Researcher: The target is the inducible methylated-DNA--protein-cysteine methyltransferase of Bacillus subtilis: METNKPTLYWSLLMFKDWNFYIASTLKGLVFVGSQNKPIEELFEWARKRFPGSLLVEDDDKLEPYAVEITQYLEGKRKNFTVPVEYAGTQFQLAVWNALCEIPYGQTKSYSDIANDINKPAAVRAVGAAIGANPVLITVPCHRVIGKNGSLTGYRGGFEMKTLLLDLEKRASSEMDVPH

The starting design is a 67-residue minibinder: SLEARVNGAIAEYNRLKAELGADSPEAKRARAVVRDLKREFYYRQSPGEFRRLEGPEAYEAMKRHVQ

Predicted complex (target, then binder):
């Protein structure tokens, strides 16, 4: 009788100065970690969301996700085709799906997201759901900023959020590239 | 740096995979190099979690390797 416990496959993604852990089930990507955070971030999250899961390092299983994320980090990919598996409340799912509608290179406010899900009075709860996003980059919570331009509330931290926004700004414009 | 070595190993694996196929001996060896370097990277970040996940024998081997 063995166990019905899910297996989480994980891999360390590295590209230039980027390093973070990613994980999937057989259904899709479930976790994209914070820049420079050690593997404990993944393990602590997994214990909470997939209790009793077996964690297996497998670069081959994660390769399709790593390829698309790396292409995004190169500025060559704007939209993802890999499946994402959400685990969350109905409210969280609504918020995360709304994040995925923010076009590459654009941003929205927290109030905009609350309006998009037809819950304009729920801005604080929207912020909490955005901060709980387990799939950074692919579910683009970095594209939500305060109306005054503040970058708080991103799980990956201020620096990671700034880097991702700058990447998308450069790739969306005809700005000069450094030699 | 270790990051540069991991990035270089990944690039070499991708080149060999594209040129010779993922099942070629060359690509398999390159994949193993990537795995070993990634394991060293996460060991240096989190030696305690490395020991917990990989076991004490792997931990001591990696400890000797990095010293």

Where do they meet?

Modeller: Binder helix 1 touches target M14, K16 and E63. Helix 2 covers the target's strand residues W10, L12, M14 and Y21 and reaches its acidic D59 and D60. Helix 3 meets target W10, I39, E40 and F43. Every structure and outcome here comes from computational prediction, with nothing measured in a lab.

Researcher: What do the binder swaps V6->Q and Q45->Y do?

Modeller: This variant is predicted to bind far more weakly. Originally, V6 rests against target M14, while Q45 hydrogen-bonds to target Y21. The variant has no reliable placement, so its contacts cannot explain the drop.

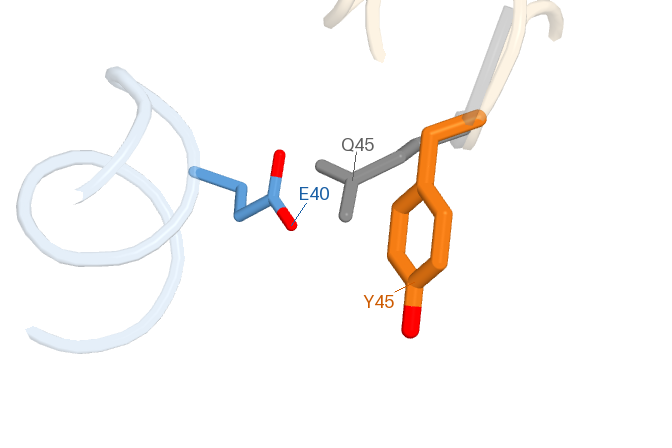
Q45->Y near target E40, with the old binder overlaid on the new pose, the old side chain gray, the new orange and the target blue. These views use one predicted model apiece and draw its polar contacts as dashes; the text counts only contacts that most of the models share.

Researcher: And R35->K with K38->V, in helix 2?

Modeller: That comes out far behind in the prediction. Binder R35 only grazes target E57, but K38 hydrogen-bonds to the target's L12 backbone and forms a salt bridge with its D59. Valine's side chain can do neither, a plausible cause, though the new pose is uncertain.

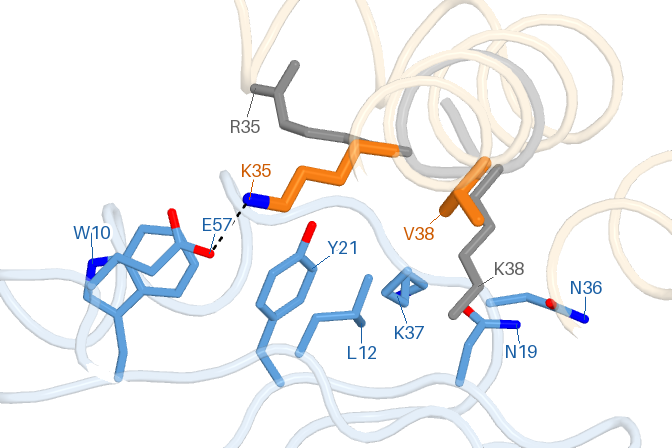
K38->V and R35->K, old binder overlaid on the new pose, with target W10, L12, Y21 and E57.

Researcher: What about E3->Q and N14->Y, in helix 1?

Modeller: The pair is predicted to bind more tightly and becomes the working design. Where E3 simply touched target M14, Q3 also hydrogen-bonds to the target's N19 and its backbone at K16, D17 and W18. Binder Y14 adds a hydrogen bond to target E63, where asparagine had no steady partner. Either swap could carry the gain.

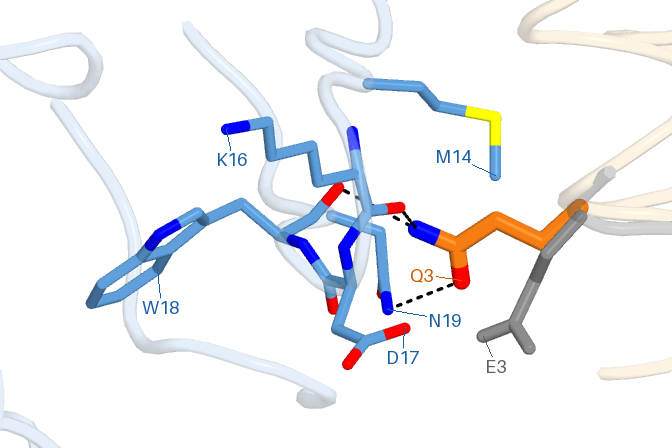
E3->Q with target M14, K16, D17, W18 and N19.

Researcher: How about S46->G and R52->E?

Modeller: Predicted binding is far weaker. The binder's loop loses its S46 hydrogen bond to target E40, and glycine may also loosen it. Binder R52 sat near the like-charged target R47, but E52 finds no lasting contact.

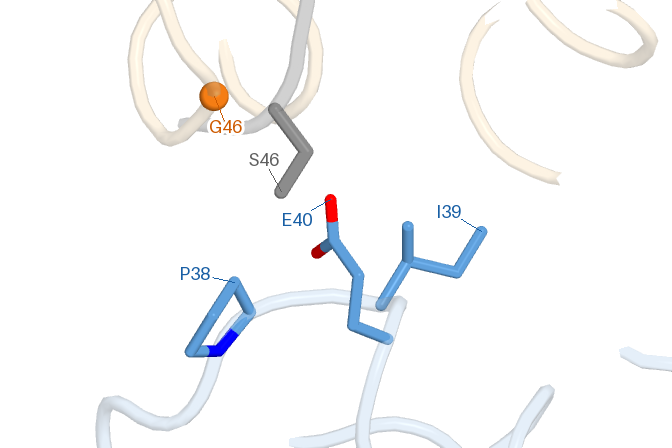
S46->G with target P38, I39 and E40.

Researcher: What happens with K17->H and Y42->L?

Modeller: The prediction is about level, so neither is kept. H17 gives up the salt bridge to target E63. L42 retains target I39 but loses the tyrosine's contacts with W10 and Y21. The contacts don't explain why this costs so little.

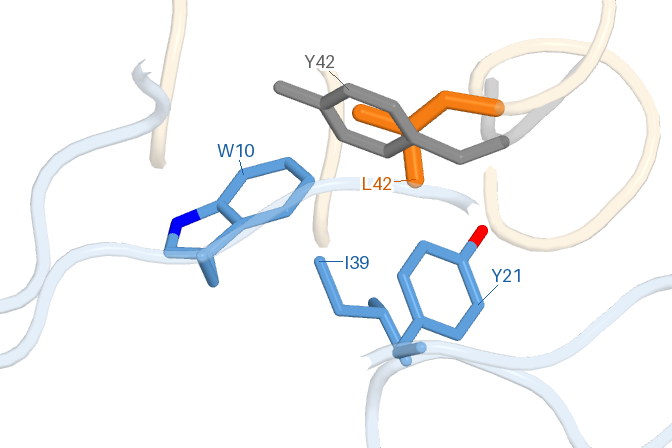
Y42->L with target W10, Y21 and I39.

Researcher: And Y42->L with E49->A?

Modeller: This comes out ahead in the prediction, and both swaps join the working design. L42 again touches target I39. Binder A49 keeps target F43, shedding a salt bridge to R47 but also a close approach to the negative E40. Since leucine brought no gain alongside H17, relief of that repulsion is a reasonable inference.

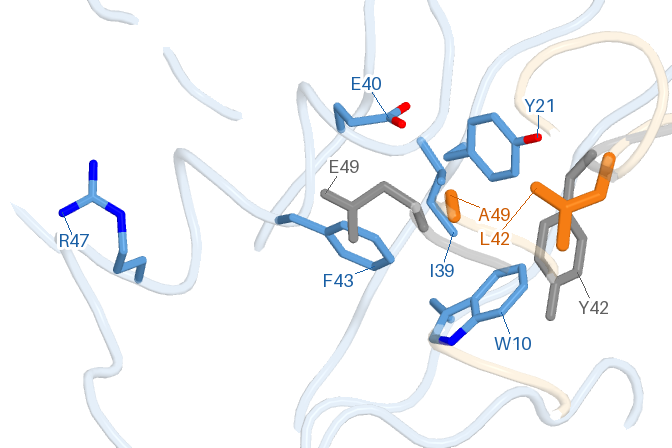
E49->A and Y42->L with target W10, Y21, I39, E40, F43 and R47.

Researcher: What of N7->E and F41->H?

Modeller: They are predicted to bind more weakly. E7 preserves the hydrogen bond to the target's K16 backbone. The more polar H41 stays against target L12 and M14 but loses N19, and may suit that greasy patch less. Binder Q3 also loses its hydrogen bonds to target D17 and N19.

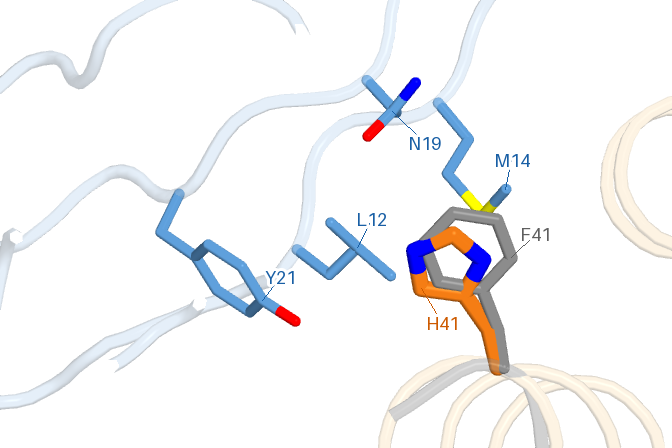
F41->H with target L12, M14, N19 and Y21.

Researcher: How do K38->W and Q45->V fare?

Modeller: They fall far behind in the prediction, with no dependable pose. Tryptophan cannot replace the lysine's salt bridge to target D59, nor valine the glutamine's hydrogen bond to target Y21. Either loss might be responsible.

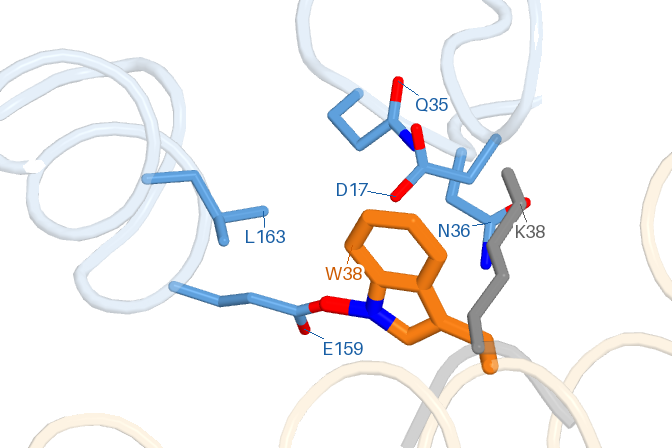
K38->W, old binder overlaid on the new pose, with target D17, Q35, N36, E159 and L163.

Researcher: And N7->E with L42->V?

Modeller: Binding is predicted to be weaker. E7 shifts its packing from target F15 to K16, and the shorter V42 touches target Y21 instead of I39. Both variants containing E7 lose ground, which casts suspicion on it without isolating it.

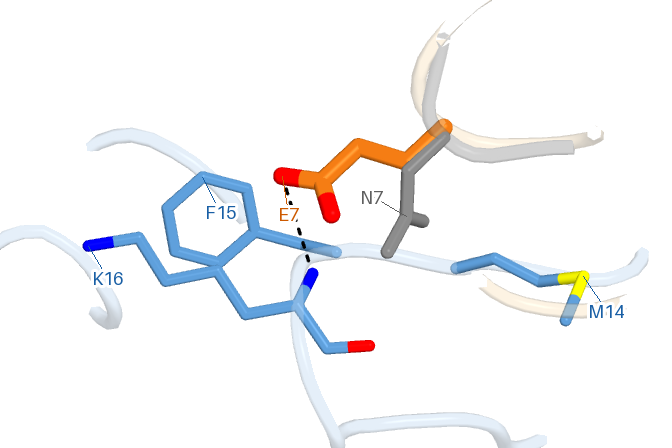
N7->E with target M14, F15 and K16.

Researcher: What about Q3->S and A49->N?

Modeller: The variant comes out behind in the prediction. Serine seems too short for the glutamine's hydrogen bonds and only brushes target M14 and K16. N49 gains a hydrogen bond to target E40, while binder R52 slips off target F43.

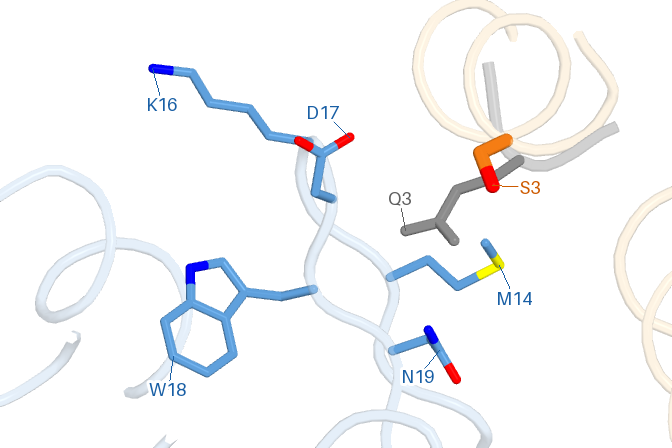
Q3->S with target M14, K16, D17, W18 and N19.

Researcher: And R35->K with A49->H?

Modeller: Predicted binding hardly changes, and the working design stays. K35 drops the salt bridge that R35 now makes with target E57. H49 spreads from target F43 onto I39 and E40, perhaps offsetting packing lost by binder R52 and L53.

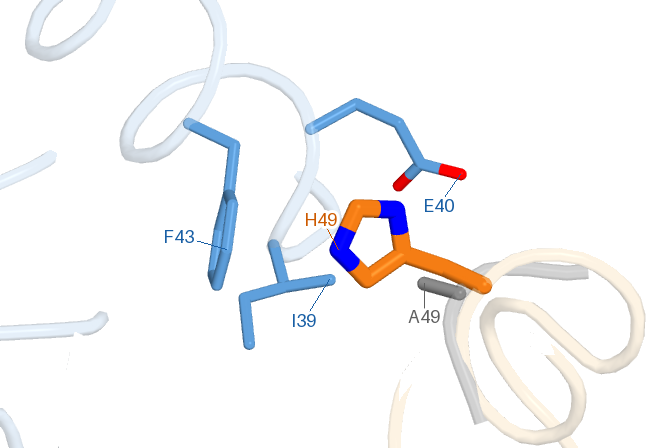
A49->H with target I39, E40 and F43.

Researcher: What do R31->Q and E54->F give?

Modeller: They come out slightly ahead in the prediction and are carried forward. Q31 trades a salt bridge with target D60 for a hydrogen bond. F54 replaces a negative charge near target E57 with a ring lying against that residue and W10, which plausibly helps. Binder L42 now reaches target W10 and Y21 too.

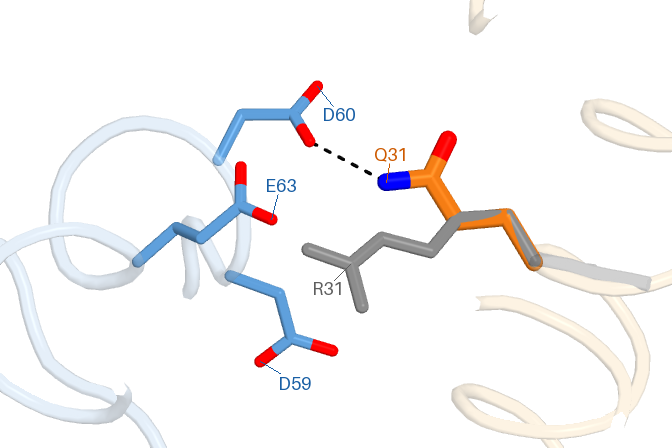
R31->Q with target D59, D60 and E63.

Researcher: How about R52->F and L53->M, in helix 3?

Modeller: The prediction is essentially unchanged, so neither is adopted. M53 covers target W10, I39 and F43 as leucine does. F52 only skims target F43, where arginine packed, and binder F54 loses target W10.

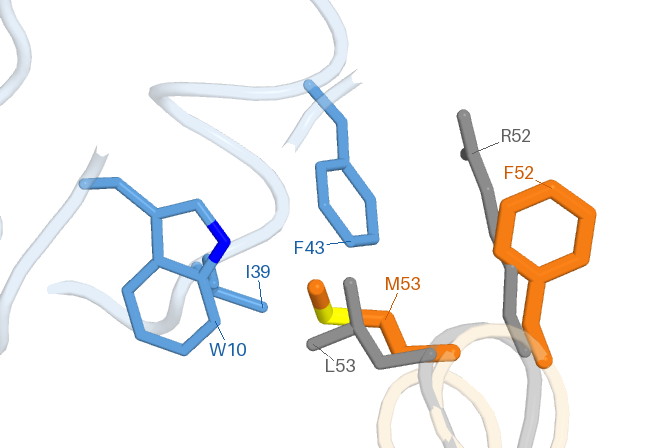
L53->M and R52->F with target W10, I39 and F43.

Researcher: And N7->L with F41->W?

Modeller: This is predicted to bind about as tightly, leaving the working design in place. W41 keeps the phenylalanine's contacts with target L12, M14 and N19. L7 exchanges a backbone hydrogen bond for packing along target M14, F15 and K16, possibly balancing bonds lost by binder Q3.

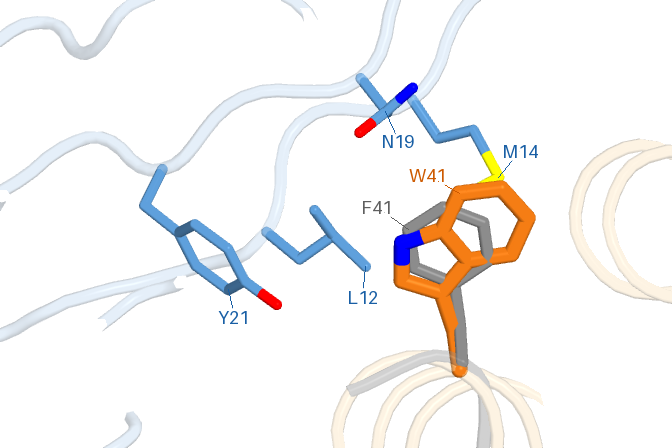
F41->W with target L12, M14, N19 and Y21.

Researcher: What happens with Q31->R and K38->M?

Modeller: Far weaker binding is predicted, and the placement is unreliable. Q31 hydrogen-bonded to target D60, but arginine served there in earlier working designs. Suspicion therefore falls on M38, which has lysine's reach but lacks the charged tip that engages the target's D59 and L12 backbone.

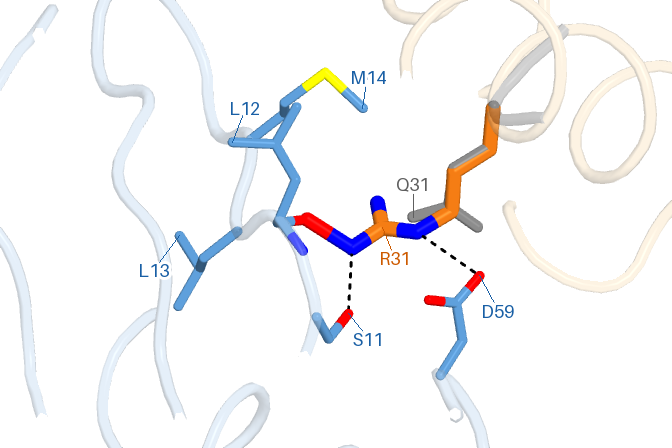
Q31->R, old binder overlaid on the new pose, with target S11, L12, L13, M14 and D59.

Researcher: And Q3->Y with S46->K?

Modeller: That pair trails in the prediction. Y3 retains target M14, D17 and N19 but loses the glutamine's backbone hydrogen bonds. K46 lies against target P38 and E40 without serine's hydrogen bond, and binder A49 and R52 leave target F43. A new salt bridge from R52 to target E40 apparently fails to compensate.

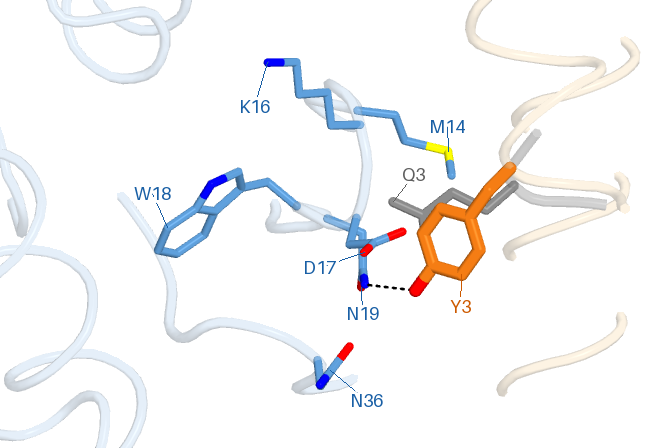
Q3->Y with target M14, K16, D17, W18 and N19.

Researcher: Which design is best overall?

Modeller: The one combining E3->Q, N14->Y, R31->Q, Y42->L, E49->A and E54->F. It is predicted to bind far more tightly than the start, with a confidently modelled interface: SLQARVNGAIAEYYRLKAELGADSPEAKRAQAVVRDLKREFLYRQSPGAFRRLFGPEAYEAMKRHVQ

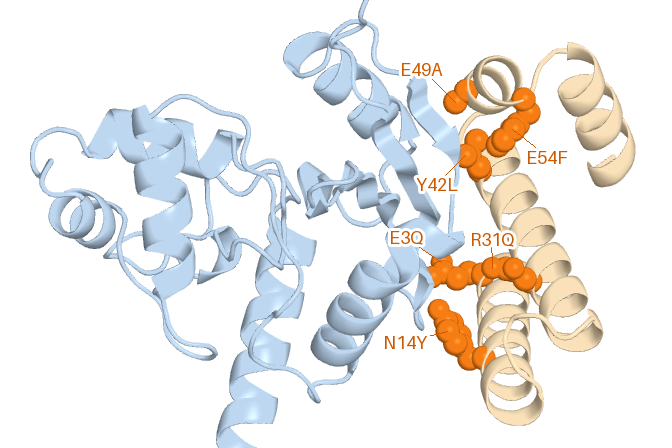
The final complex, target pale blue and binder pale orange, with side chains that differ from the start as orange spheres.

Researcher: What does this target want from a binder?

Modeller: The swaps come in pairs, so individual roles are inferred. The predictions favor lysine at binder position 38, engaging target L12 and D59; every variant replacing it falls far behind. They also favor well-placed hydrogen bonds: Q3 to the target's backbone from K16 to W18, Y14 to target E63, Q45 to target Y21 and S46 to target E40.

Between these, they favor a large aromatic residue at binder position 41 over target L12 and M14, and hydrophobic side chains at 42, 53 and 54 around target W10. Alanine suffices at 49. They argue against glutamate at binder position 7, glycine or lysine at 46, and acidic side chains facing the target's E40 and E57.